Mutations in a minibinder against a YdhG-like domain-containing protein

Target sequence: MGTVDDALADLPEPGRSCLRHVVAVARSVAPEATEGVSYGMPALKLDGKPLVGVVAAAKHLSIFPFSPAIVEAVAGRLDGYSLSKGTIRFTAEHPLPDSVVEEIVRRRLAEIRP

Starting binder sequence: NESEESEEEKEEDEIGIMVEYYSDLMETALEKLKETGDISKAKQLLQFMRNMALSSDNENFKEAIKKLISIFKIIVKIILKKLNQ

All structures and binding outcomes below were computed, and none was measured.

Design 1. The predicted effect of Y21V with D24I was detrimental relative to the starting binder, the initial reference. In binder helix 1, Y21 had packed against target M41, P42, V55 and F64, while D24 hydrogen-bonded to target H60 and S62. V21 lost P42 and V55, and I24 made only nonpolar contacts. The binder shifted, and its E14 and I15 left target Y39. Neither mutation could be blamed alone.

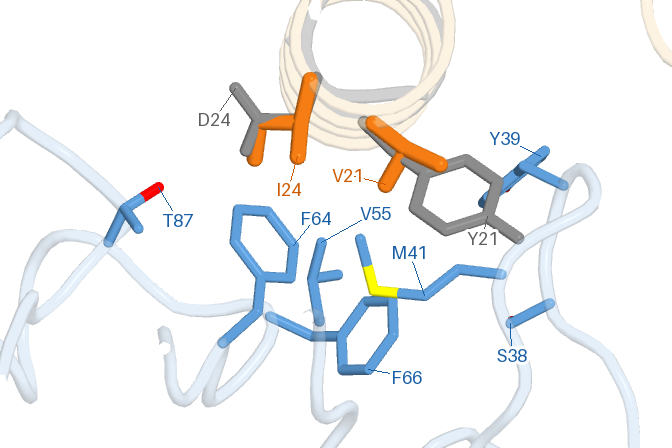
Y21V and D24I near target M41, V55 and F64, with the old binder overlaid on the new pose (old side chains gray, new orange, target blue). Here and below, any dashes link polar atoms that lie close in one sampled model; the discussion ignores those that don't recur across predictions.

Design 2. The Y21F variant reduced predicted binding relative to the reference. The ring still lay against target M41, V55 and F64 but no longer reached P42. The missing hydroxyl may have helped fill this site, although no hydrogen bond had been assigned to it.

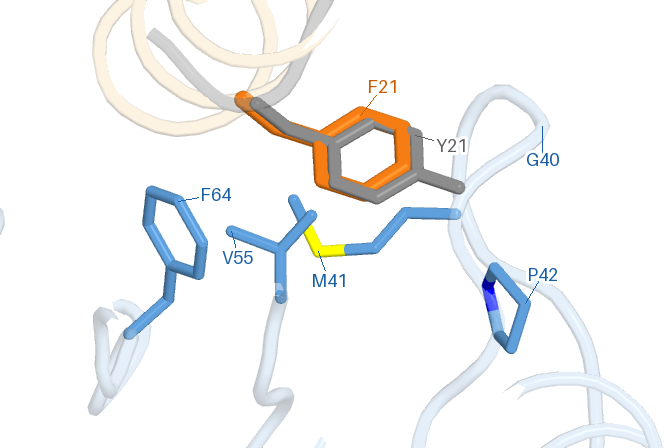
Y21F with target M41, P42, V55 and F64.

Design 3. F48L, in binder helix 2, had a neutral influence on modelled binding. F48 had rested on target G40, whereas leucine made no lasting contact. Binder I17 gained target M41, and the backbone partner of binder Y22 switched from target Y39 to G40. The F48 contact appeared dispensable.

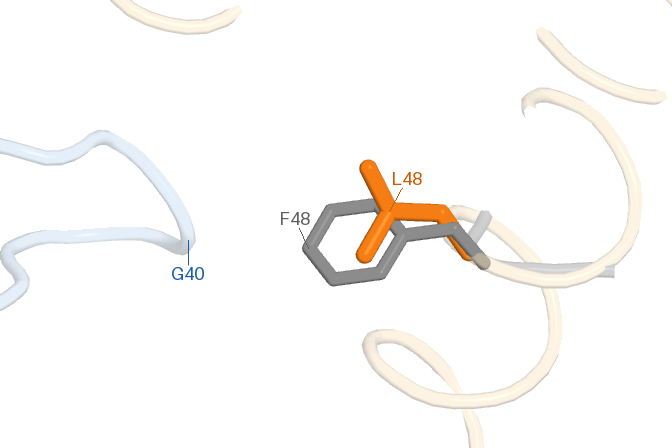
F48L beside target G40.

Design 4. According to the prediction, E11D with D24S made the binder no better or worse at holding the target. Binder position 11 only grazed target Y39 in either form. S24 stayed against target V55 and A57 but lacked the aspartate's hydrogen bonds to H60 and S62, suggesting that those bonds had brought little net benefit.

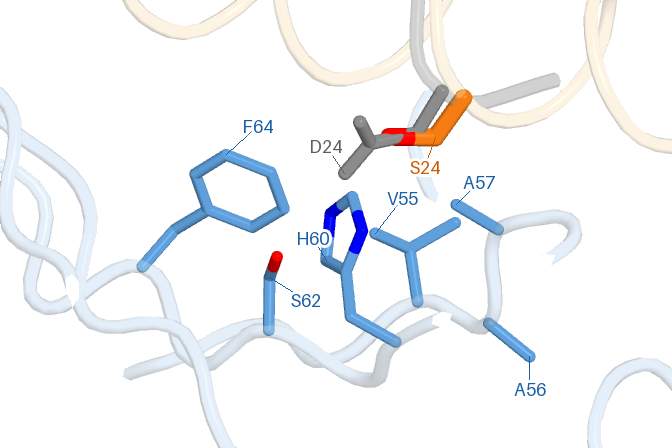
D24S with target V55, A57, H60 and S62.

Design 5. The E7Q mutant was classed as neutral in predicted affinity. This binder loop position made no persistent target contact as either residue, which probably explained why removing its charge mattered little.

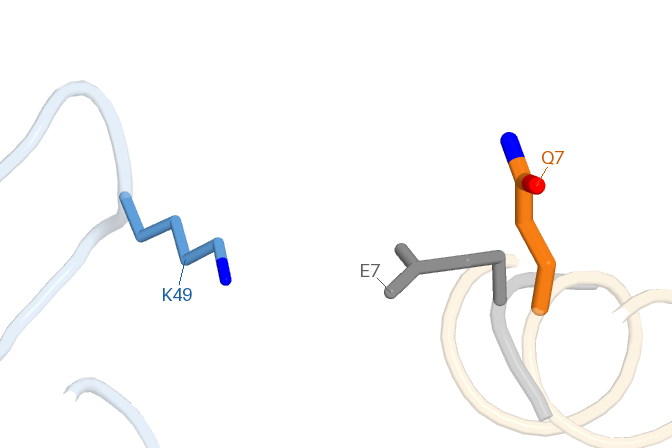
E7Q and target K49.

Design 6. The effect of L25I on computed binding was neutral. L25, in binder helix 1, had packed against target V55, which the β-branched isoleucine only brushed. Close packing here seemed unnecessary.

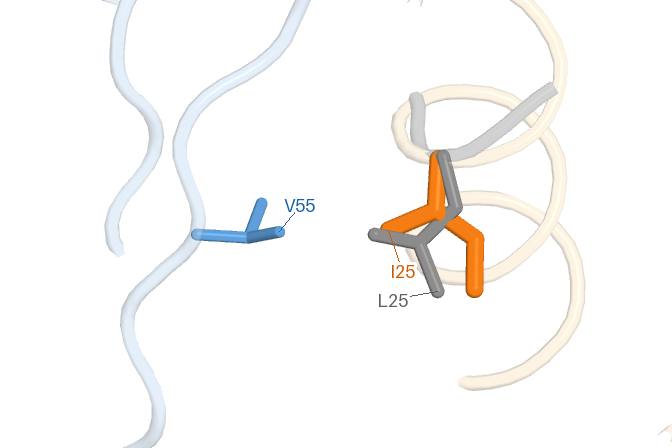
L25I beside target V55.

Design 7. The I17R variant sharply reduced predicted binding. I17, in binder helix 1, had packed against target F64, F66 and G86. The variant could not be placed reliably, so its contacts were unknown. A long, charged side chain was presumably a poor match for this nonpolar patch.

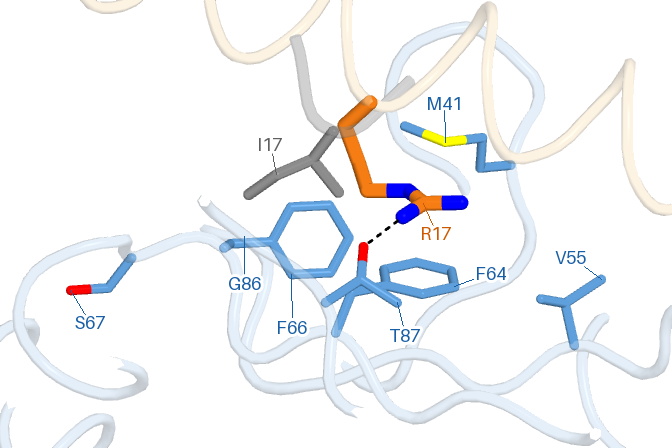
I17R with target F64, F66 and G86.

Design 8. E20K, in binder helix 1, strongly disfavored binding in the model. The glutamate had hydrogen-bonded to target S84 and T87. Lysine lost those bonds and brought a positive charge close to target R89, so repulsion probably added to the cost. Several contacts around target Y39 and G40 also rearranged.

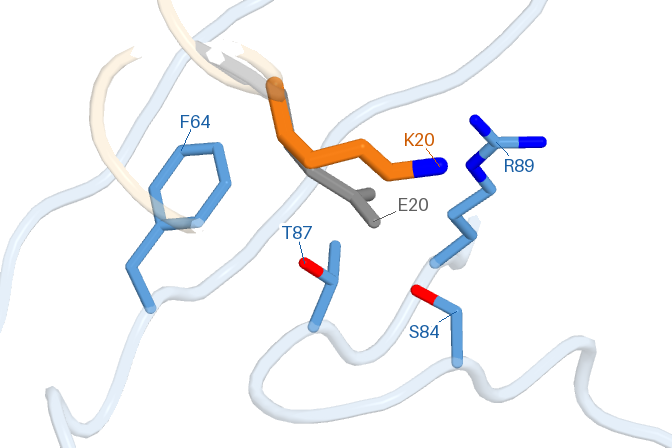
E20K with target S84, T87 and R89.

Design 9. According to the prediction, F48M left the binder's hold on the target about the same. Like leucine, methionine gave up the contact with target G40, while binder I17 gained target M41 and binder E14 gained a hydrogen bond to target Y39. Again, an aromatic ring at position 48 appeared optional.

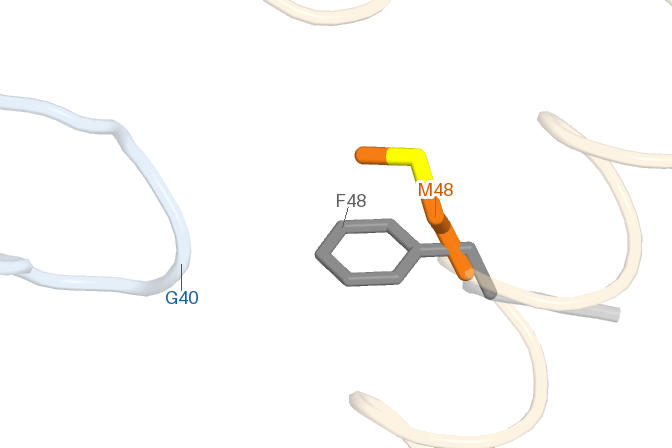
F48M beside target G40.

Design 10. The D24L mutant was classed as enhancing predicted affinity. Leucine replaced the hydrogen bonds to target H60 and S62 with packing against H60 and F64, and kept the contact with A57. Covering this partly nonpolar surface may have been worth more than the short aspartate's bonds, which came with the cost of shedding water from a charge. This design became the reference.

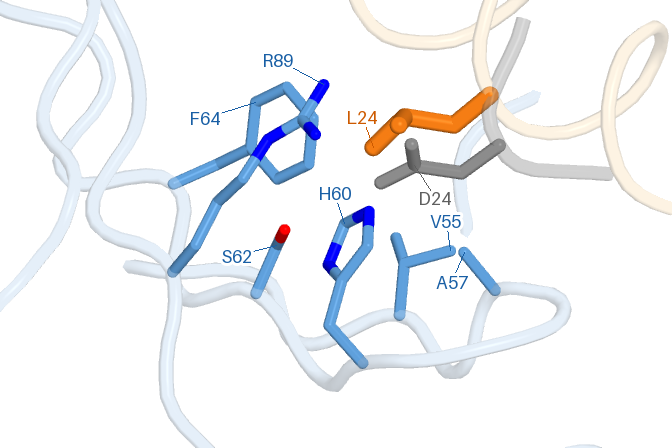
D24L with target A57, H60, S62 and F64.

Design 11. The predicted effect of E20D was detrimental. In the reference, binder E20 hydrogen-bonded to target S84, T87 and the G86 backbone, and lay against G86 and T87. Aspartate kept only the bond to S84. With the charge unchanged, the likely cause was its shorter reach into this target loop.

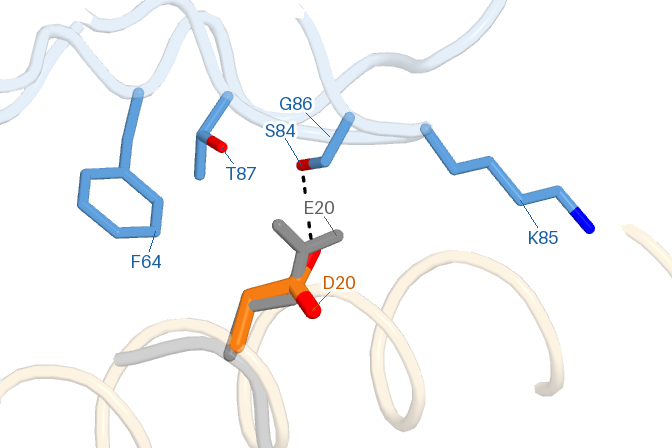
E20D with target S84, G86 and T87.

Design 12. The E14Q variant improved predicted binding relative to the reference. E14, in binder helix 1, had packed against target Y39, whereas glutamine hydrogen-bonded to the backbone of target F66. An amide can donate a hydrogen bond to a backbone carbonyl and a carboxylate cannot, which may account for the gain. The new reference carried D24L and E14Q.

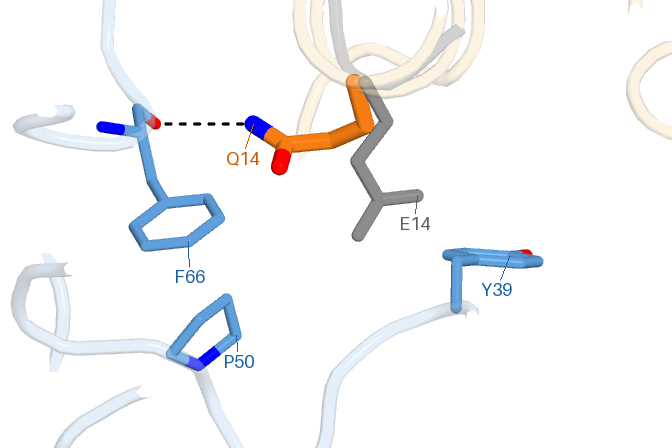
E14Q with target Y39, P50 and F66.

Design 13. Y21R strongly disfavored modelled binding. Binder Y21 had lain against target M41, V55 and F64, and with arginine no dependable arrangement of the complex emerged. The flat guanidinium group was presumably too polar to replace an aromatic ring on this hydrophobic surface.

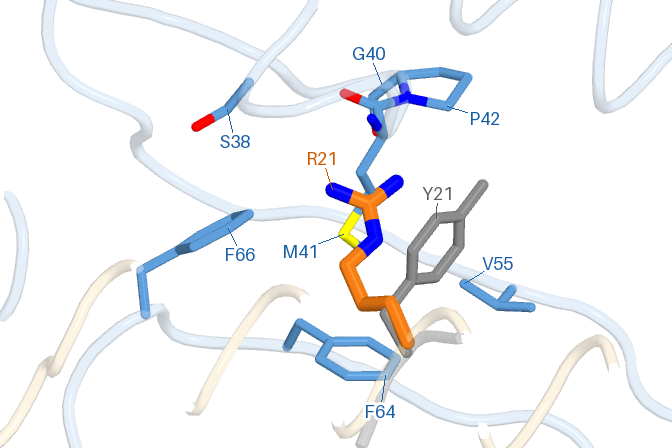
Y21R near target M41, V55 and F64, with the variant overlaid on the earlier design's pose.

Design 14. According to the prediction, Y21K made the binder far worse at holding the target. The binding geometry was again uncertain, leaving no new contacts to interpret. Together with the arginine and phenylalanine results, this suggested that the site on target M41, V55 and F64 preferred tyrosine and tolerated positive charge especially poorly.

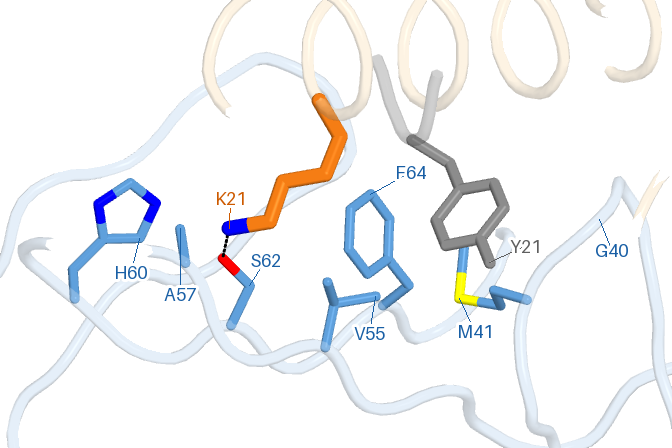
Y21K with target M41, V55 and F64.

Design 15. The L24G mutant was classed as reducing predicted affinity. Leucine had packed against target A57, H60 and F64, but glycine only skimmed A56, A57 and A58. The binder moved, gaining a salt bridge from its D13 to target K85 but losing hydrogen bonds from its E20 and Y22 to the target backbone. Lost packing and glycine's low helix propensity could both have contributed.

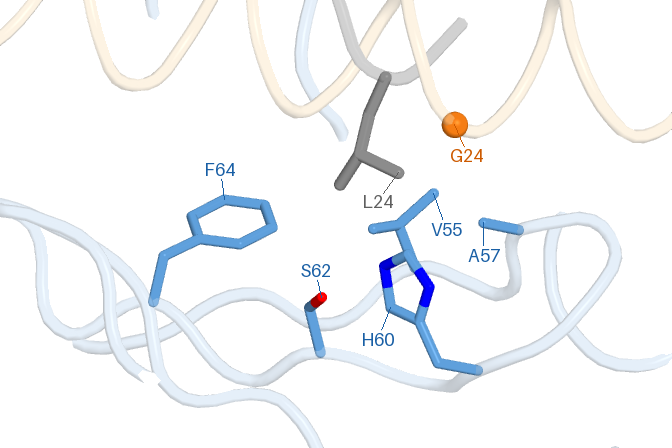
L24G with target A57, H60 and F64.

Design 16. The predicted effect of L24E with M52Q was favorable. E24 gave up leucine's packing on target A57 and F64 but stayed against H60, hydrogen-bonded to H60 and S62, and formed a salt bridge with R89, which the original aspartate had not made. In binder helix 2, M52 had packed against target Y39 and G40, whereas Q52 hydrogen-bonded to the G40 backbone. Binder E20 also exchanged its bond to target S84 for bonds to the K85 and T87 backbone. Either mutation or both could have produced the gain, and both joined E14Q in the new reference.

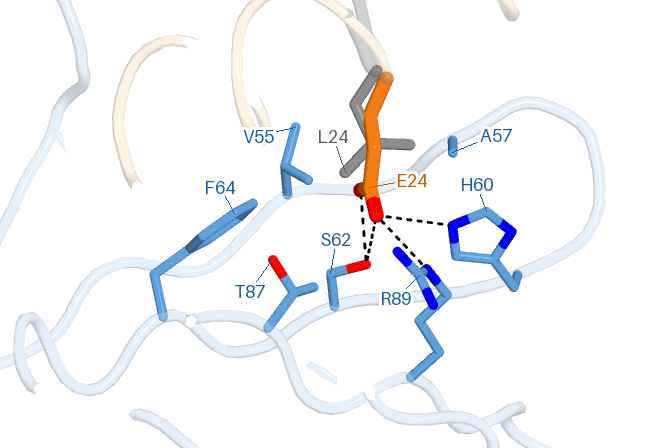
L24E with target H60, S62 and R89.

Design 17. The Q44K variant did essentially nothing to predicted binding. This position in binder helix 2 had no stable target contact before or after, so the added charge probably had little to act on. The reference was unchanged.

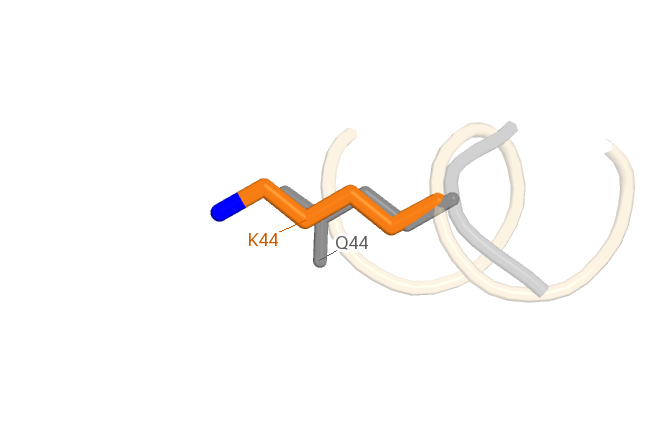
Q44K, with no target residue close enough to be drawn.

Design 16 was the best overall, differing from the start by E14Q, D24E and M52Q. Its predicted binding was far better than that of the starting binder, and its interface was modelled with confidence.

Final binder sequence: NESEESEEEKEEDQIGIMVEYYSELMETALEKLKETGDISKAKQLLQFMRNQALSSDNENFKEAIKKLISIFKIIVKIILKKLNQ

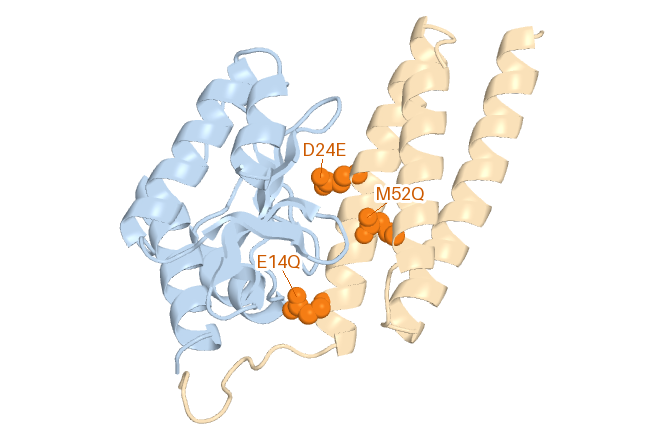
The final complex, with the target pale blue, the binder pale orange and side chains that differ from the start as orange spheres.

Overall, the predictions favored a binder whose first helix laid nonpolar side chains on target M41, V55, F64 and F66, with isoleucine at binder position 17 and tyrosine at 21. Around this center, they favored polar groups with enough reach: glutamate at 20 for the target loop from S84 to T87, and glutamine at 14 for the target F66 backbone. At binder position 24, leucine outperformed aspartate and glycine. The best design paired glutamate there, meeting target H60, S62 and R89, with glutamine at 52 on the target G40 backbone, although their separate contributions were unresolved.

Binder M18, Y22, N58 and F61 contacted target Y39 in the final model but were not varied, while positions 7, 11, 25, 44 and 48 tolerated the substitutions tried. The predictions argued most strongly against positive charge at binder positions 17, 20 and 21, and also against shortening E20, removing the Y21 hydroxyl or placing glycine at 24.